Designing a nanobody against a YbgC/FadM family acyl-CoA thioesterase

Target, from an Omnitrophica bacterium: MSTFTHKRRVYYHDTDCGGVVYYANYLKFFEEARTEHLRSKGIDLNKLADNSGILFAVVSAEVDYKSPARYGEEIDVLSKIIKINPASILFYNEALRDGKALVKCKTKLVSIDLKFKPVAIPQETSNLLGKL

Starting binder, a 117-residue nanobody: EVQLVESGGGLVQPGGSLRLSCAASGGTSPISLRGWFRQAPGKEREFVAAIMTSSGRTAYADSVKGRFTISADNSKNTAYLQMNSLKPEDTAVYYCAKSSPSRLRDWGQGTLVTVSS

Modelled complex:
């Protein structure tokens, strides 16, 4: 399935007082990478929300912290689509420094409609998600 | 991190009107789904109305169409539910809800609406 890499530098606002990325901020890095990953496949989340009344919302995230990233380091943020279900997408995300894993994450997104209910991903969007 | 505070509930006679407010504090997403659910005693929480804040698109439960109107004031980060022609079966605790790309659902604490003579 499709894989995307997004380069990112660590800034002061990403870190705690010890100069390492605050653990929850990795979820923001992963969200950035997922958004760019989807954009690279022609999927614009704003247009999906506004034109189709569909929102992808995070349901769960499982995070494994191996090693910290520090202020000033440049990291690679990997985004990989593991599975596409009728109403959900499972992403794998990873932060790497020089090819070594720092943080690993599986994130499940659910497609919901204007009634807050899970709804099938629109066919056009599902086709774009499936492109290599 | 996101707090939703409902207000505007109370006791009203059948045929009356109330306006509920739901102010959000914390994260401000340019795209969010704001809405209301309600739960009557002994029943499951049910959908009432929703609005997509970016486009103004709305949805309503069939039981409230034509009587309830949802709106949002993005400058105040607040959603409103105007409830007209209230009936005894509208009696419930009303919960506001928010969904955003980062979180499937946040809930308010609820405000009681009682429709009774």
């Amino acid at each position: 399935m499709s894989t995307f890499t997004h380069k990112r530098r660590v800034y002061y606002h990403d870190t705690d007082c010890g100069g390492v990325v605050y653990y929850a901020n990795y979820l923001k890095f992963f969200e950035e990478a997922r958004t760019e990953h989807l954009r690279s496949k022609g999927i614009d989340l704003n247009k999906l929300a506004d034109n189709s009344g569909i929102l992808f919302a995070v349901v769960s995230a499982e995070v494994d912290y191996k090693s910290p990233a520090r202020y000033g380091e440049e990291i690679d943020v990997l985004s990989k689509i593991i599975k596409i279900n009728p109403a959900s997408i499972l992403f794998y995300n990873e932060a790497l420094r020089d090819g070594k894993a720092l943080v690993k994450c599986k994130t499940k997104l659910v497609s919901i409609d204007l009634k807050f209910k899970p709804v099938a991903i629109p066919q056009e969007t599902s086709n774009l998600l499936g492109k290599l | 991190e996101v707090q939703l505070v409902e207000s505007g509930g109370g006791l009203v006679q059948p045929g009356g009107s109330l306006r509920l407010s739901c102010a959000a504090s914390g994260g401000t997403s340019p795209i969010s789904l704001r809405g209301w659910f309600r739960q009557a005693p002994g029943k499951e929480r049910e959908f009432v109305a929703a609005i997509m804040t970016s486009s103004g698109r709305t949805a309503y439960a069939d039981s409230v169409k034509g009587r309830f109107t949802i709106s949002a004031d993005n400058s105040k980060n607040t959603a409103y539910l105007q409830m007209n022609s209230l009936k005894p079966e509208d009696t419930a605790v009303y919960y506001c809800a928010k969904s955003s790309p980062s979180r499937l659902r946040d809930w308010g604490q609820g405000t009681l609406v009682t429709v009774s003579s």

The site on the target spans helical residues such as N46 and D50, a strand running from L55 to S60, and a loop carrying L114, K115 and F116. The binder meets it with all three CDRs and part of its framework. Numbering is sequential along each chain and follows no antibody scheme. All structures here are computed, so every effect on binding is a prediction and not a measurement. Each step makes substitutions in the binder and compares the variant with the reference, the best design so far.

Step 1 is P101G in CDR3, where the proline rests on target L55 and shares a backbone hydrogen bond with target V58. Binding is expected to stay about level with the reference. Glycine only grazes the strand and loses that bond, so these contacts appear dispensable in the starting design. The reference stays.

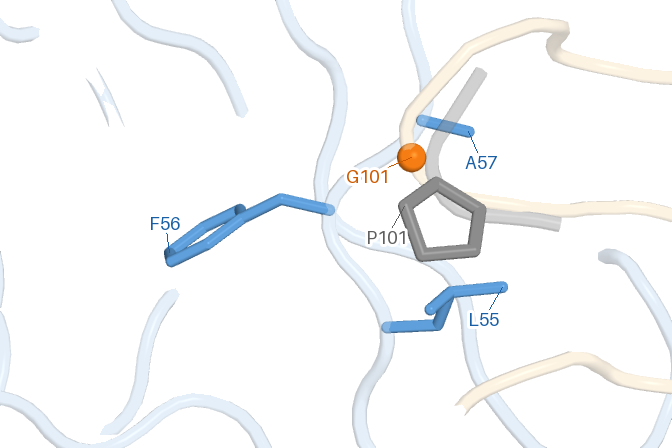
P101G beside target L55, F56 and A57, with the old side chain gray, the new one orange and target residues blue. Dashes in these pictures mark polar contacts in a single prediction; a bond that most other predictions lack is treated as absent in the text.

Step 2 pairs L33I with L104V. In CDR1, L33 lies against target L114 and F116; in CDR3, L104 touches target A57, V59 and I112 and bonds to the V58 backbone. The pair probably makes little difference to binding. I33 adds target L55, while V104 keeps only target V59. Gains and losses may offset each other, and neither change is kept.

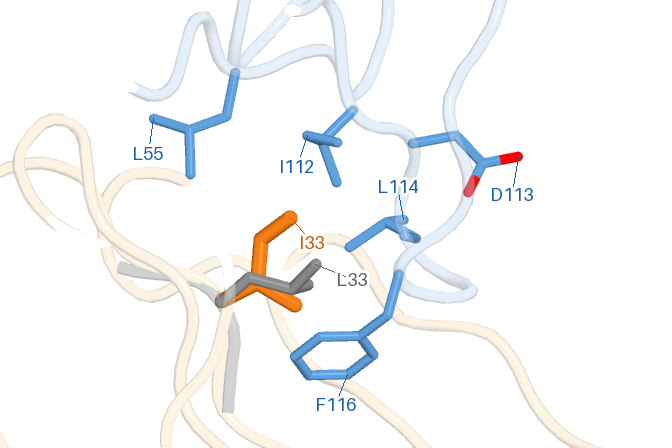
L33I with target L55, L114 and F116.

Step 3, L33Y, replaces the same leucine next to target L114 and F116. The predicted effect on binding is strongly unfavorable. Tyrosine keeps both contacts, reaches target L55 and hydrogen-bonds to the L114 backbone, but binder F47 and A50 lose target F116. The ring may be too bulky for this spot despite its extra bond.

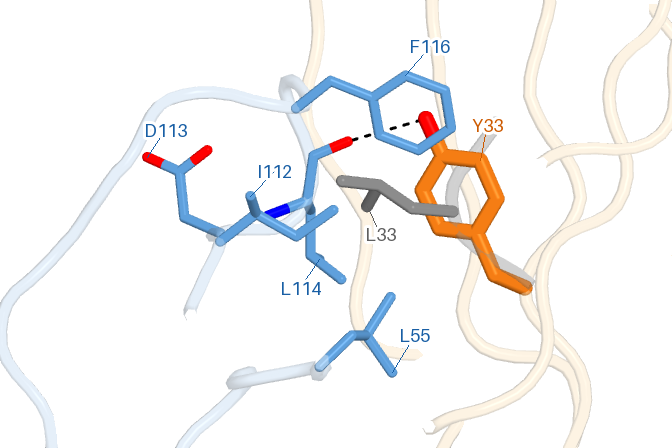
L33Y with target L55, L114 and F116.

Step 4 combines L33V and P101A, replacing side chains that meet target L114 and F116, and target L55, respectively. Against the reference, modeled binding is weaker. V33 touches all three residues, and A101 keeps its backbone bond to target V58 but leaves L55. Smaller side chains may fill the interface less well, though the cost cannot be assigned to either one.

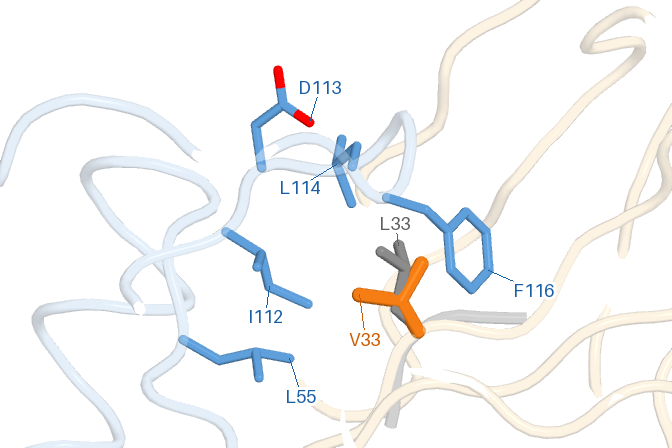
L33V with target L55, L114 and F116.

Step 5 is L33F, again at the leucine facing target L114 and F116. It makes for a much worse predicted binder, with no reliable placement on the target. Together with the tyrosine result, this suggests there is too little room for an aromatic ring.

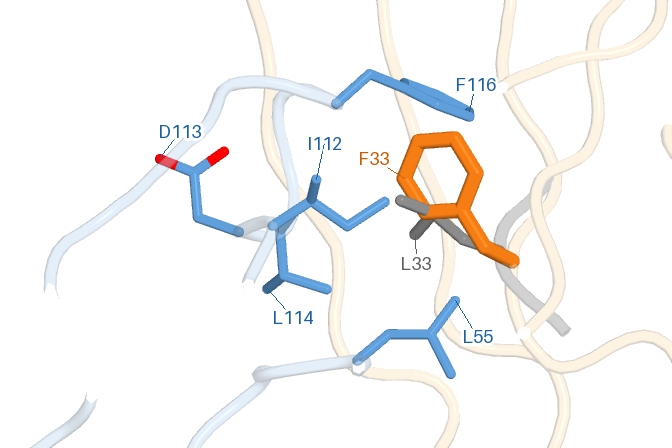
L33F overlaid on the reference pose, with target L55, L114 and F116.

Step 6 makes A50L and S100L. Binder A50, in CDR2, contacts target F116, while S100, in CDR3, skims target L55, F56 and A57. The pair is predicted to weaken binding sharply, and the binding pose becomes uncertain. Either leucine could be crowding a space suited to a small residue.

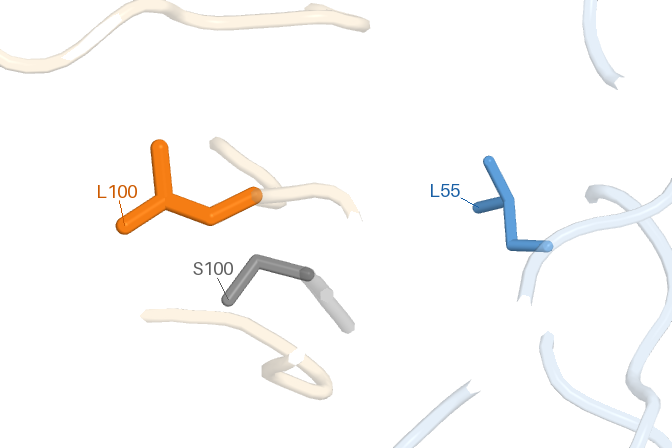
S100L beside target L55.

Step 7 is P30G, at a CDR1 proline with no lasting target contact. Binding is expected to increase relative to the reference. Glycine makes no lasting contact either, and a few are lost elsewhere, including binder I31 with target N46. The contacts do not explain the gain; a freer backbone may let CDR1 settle more comfortably. This variant becomes the reference.

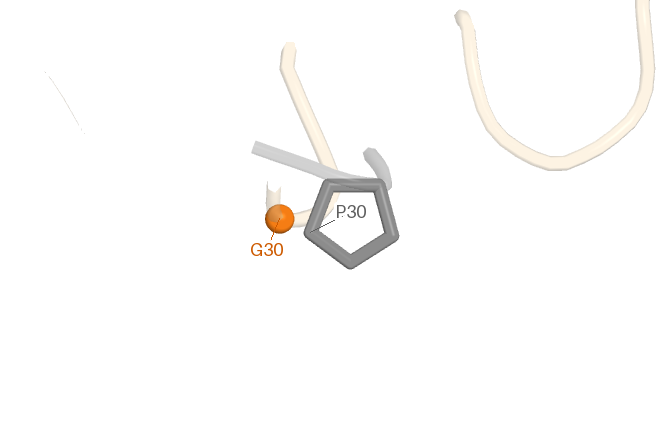
P30G, with no target residue near enough to be drawn.

Step 8 repeats P101G on this reference, where the proline still meets target L55 and the V58 backbone. It probably impairs binding. Glycine forms a backbone hydrogen bond to target R34, but both it and binder L104 lose their bonds to target V58. Since step 1 was neutral, the value of this proline seems to depend on the rest of the binder.

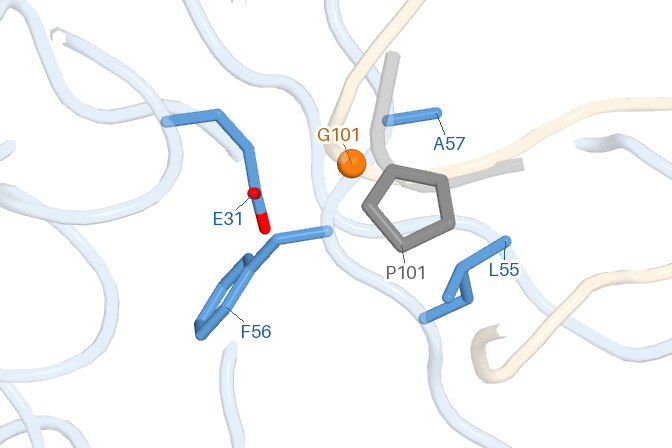
P101G with target E31, L55, F56 and A57.

Step 9 is R105W in CDR3. The arginine lies along target F116 and hydrogen-bonds to its backbone. The computed effect is strongly unfavorable. Tryptophan touches target A57, I112 and F116, but that bond disappears, as do the bonds from binder P101 and L104 to target V58. The broad ring plausibly pushes CDR3 out of line with the strand.

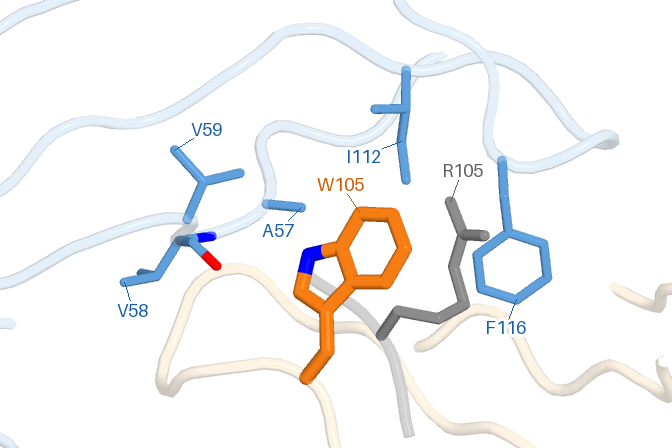
R105W with target A57, V58, I112 and F116.

Step 10 combines R34H and L104F. Binder R34, in CDR1, only brushes target F116, while L104 touches target V59 and bonds to the V58 backbone. Against the reference, predicted binding is stronger. H34 remains marginal, whereas F104 spreads over target V58 through A61 and binder M52 gains target L55; the backbone bonds to V58 are lost. Broader nonpolar contact may help, but the credit cannot be divided. Both substitutions carry forward.

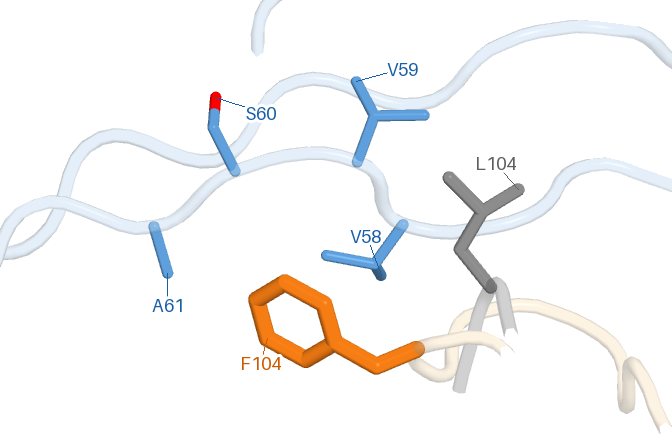
L104F with target V58, V59, S60 and A61, the previous binder overlaid on the variant's pose.

Step 11 makes S54F and S55R in CDR2, where the first serine hydrogen-bonds to target D50 and the second rests against it. The result is a worse predicted binder. R55 forms a salt bridge with target D50 and touches target N46, but F54 finds no stable partner. The salt bridge may not repay a lost hydrogen bond and an unused hydrophobic ring.

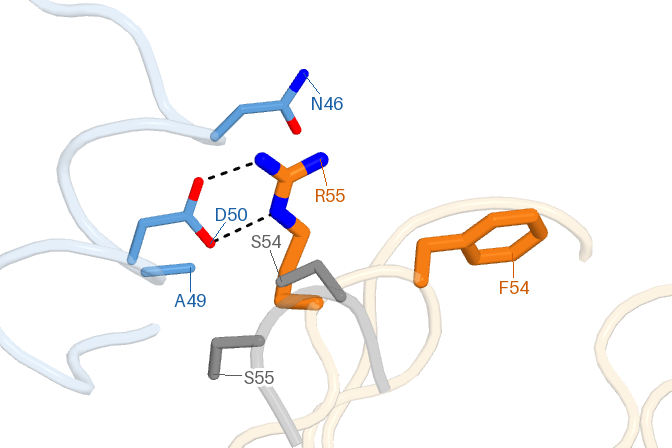
S54F and S55R with target N46, A49 and D50.

Step 12 pairs P101V with S102T. P101 now lightly touches target E31, L45, L55 and F56, and S102 contacts target E31. The pair is predicted to weaken binding greatly. Both new residues sit against target E31, while binder M52 loses target L55 and binder F104 loses target S60. Two adjacent beta-branched residues may distort the loop.

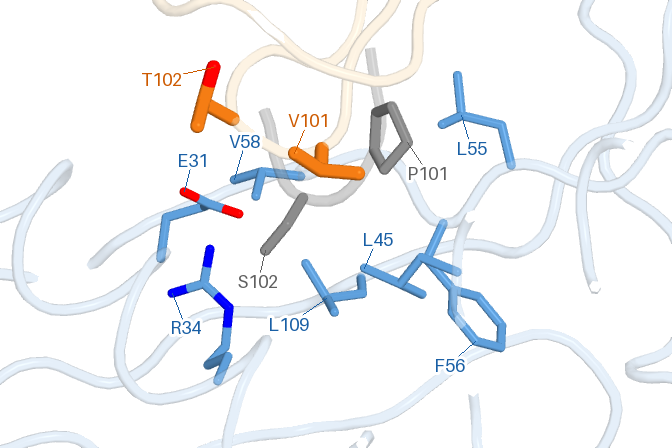
P101V and S102T with target E31, R34, L55 and V58.

Step 13 makes S99T and F104E. S99 touches target F116, and F104 covers target V58 through A61. Binding is expected to remain roughly level. T99 keeps its contact, while E104 scarcely reaches target V58. Unless threonine compensates, the phenylalanine's broad contact matters less than it appears to. The reference is unchanged.

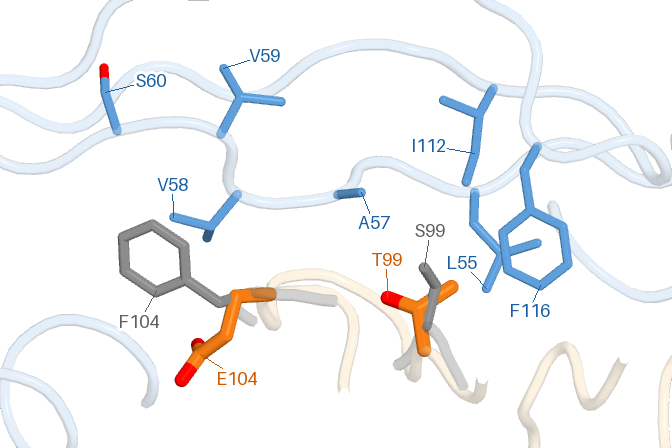
S99T and F104E with target V58, V59, S60 and F116.

Step 14 returns to P101G, with the proline only in light contact around target L55. It probably impairs binding severely, and the model cannot place the variant with confidence. Because so little direct contact is at stake, the proline's likely role in this reference is to hold CDR3 in shape.

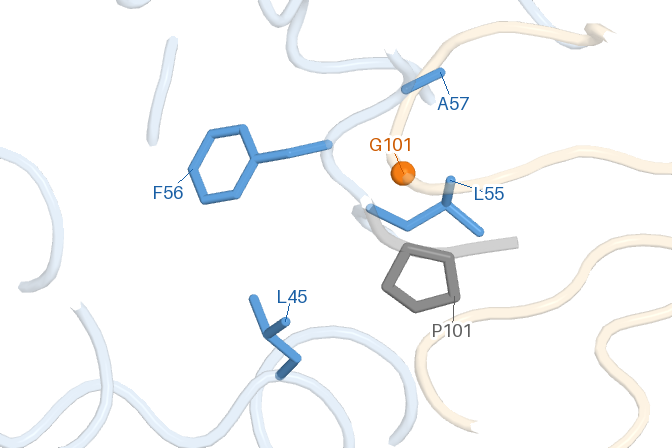
P101G overlaid on the reference pose, with target L45, L55, F56 and A57.

Step 15 combines G30S and F104L. G30 has no persistent target contact, while F104 lies across target V58 through A61. The predicted effect is unfavorable. S30 grazes target N46, L104 touches target A57 and V59, and both L104 and P101 regain backbone bonds to target V58. Those bonds evidently do not guarantee a better prediction, and either substitution could carry the cost.

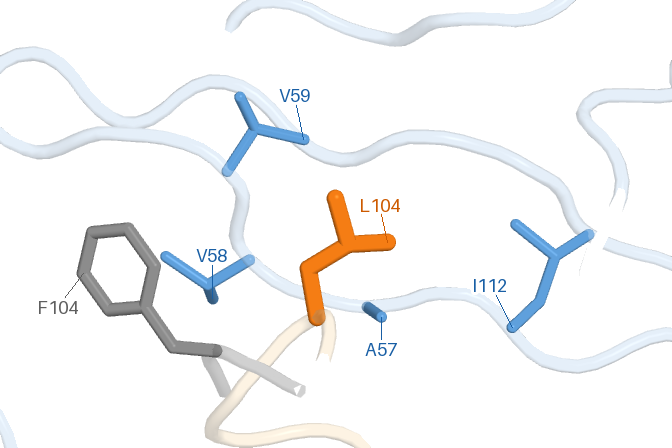
F104L with target A57, V58, V59 and I112, the previous binder overlaid on the variant's pose.

Step 16 is S99P, at the serine touching target F116. Compared with the reference, computed binding is weaker. Proline keeps that contact, but binder F47, A50 and A97 all lose it. A constrained backbone here may change how target F116 sits against the binder.

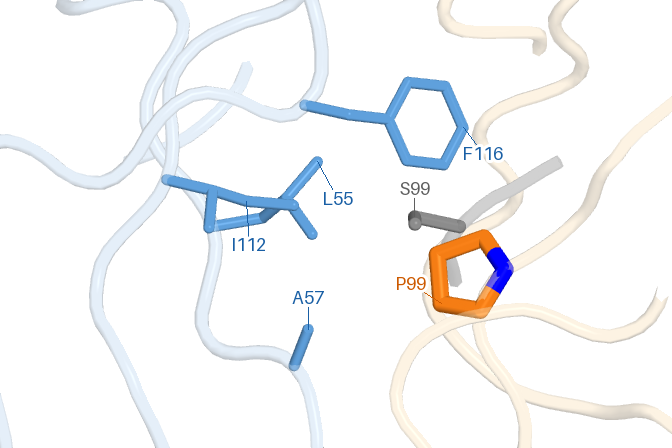
S99P with target L55, A57, I112 and F116.

Step 17 is F104P, replacing the ring that spans target V58 through A61. It makes for a better predicted binder. Proline touches only target V58, so added contact is not the explanation. It may instead stiffen CDR3 in a suitable shape, which fits the earlier hint that a large side chain is unnecessary here. This variant becomes the reference.

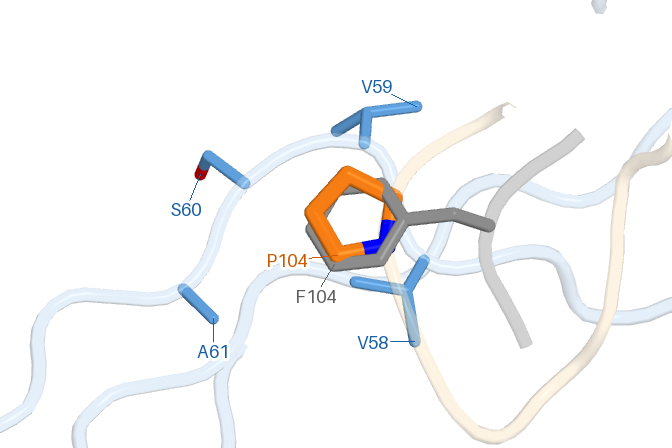
F104P with target V58, V59, S60 and A61.

Step 18 is L33D, at the leucine contacting target L114 and F116. It is predicted to weaken binding greatly. Aspartate touches target L55 and F116 but leaves L114, and binder F47 and S99 lose target F116. Burying a charge among these nonpolar side chains is probably costly, and the substitution is dropped.

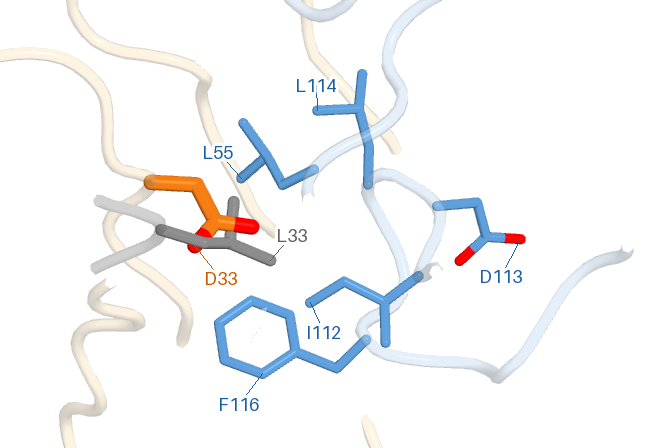
L33D with target L55, L114 and F116.

The best design is the one from step 17. It differs from the start by P30G, R34H and L104P, and is predicted to bind far better, with a confidently modeled interface.

Final sequence: EVQLVESGGGLVQPGGSLRLSCAASGGTSGISLHGWFRQAPGKEREFVAAIMTSSGRTAYADSVKGRFTISADNSKNTAYLQMNSLKPEDTAVYYCAKSSPSRPRDWGQGTLVTVSS

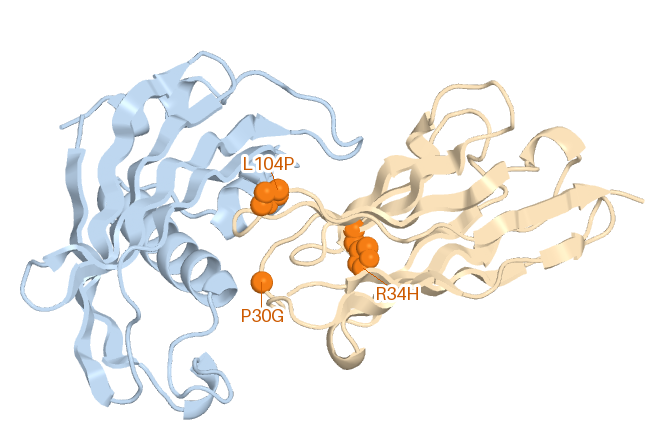
The final complex, with the target pale blue, the binder pale orange and side chains that differ from the start shown as orange spheres.

The predictions favor a binder that surrounds target F116, here using L33, F37, F47, A50, S99 and R105, and covers target L114 with L33, M52, R57 and A59. Binder position 33 suits a medium aliphatic side chain: leucine serves, isoleucine appears tolerated, and aromatics and aspartate fare badly. Arginine is preferred to tryptophan at binder position 105, and serine to proline at 99. Small residues are the safer choice at 50 and 100, as are serines at 54 and 55 near target D50, although these were changed only in pairs.

Along the target strand at L55 and V58, loop shape seems to matter more than extra contact. The predictions favor prolines at binder positions 101 and 104 in CDR3, together with glycine at 30 in CDR1; H34 is retained without separate evidence of benefit. They argue against loosening position 101 in the improved designs, or adding bulk around target F116 merely to gain contacts.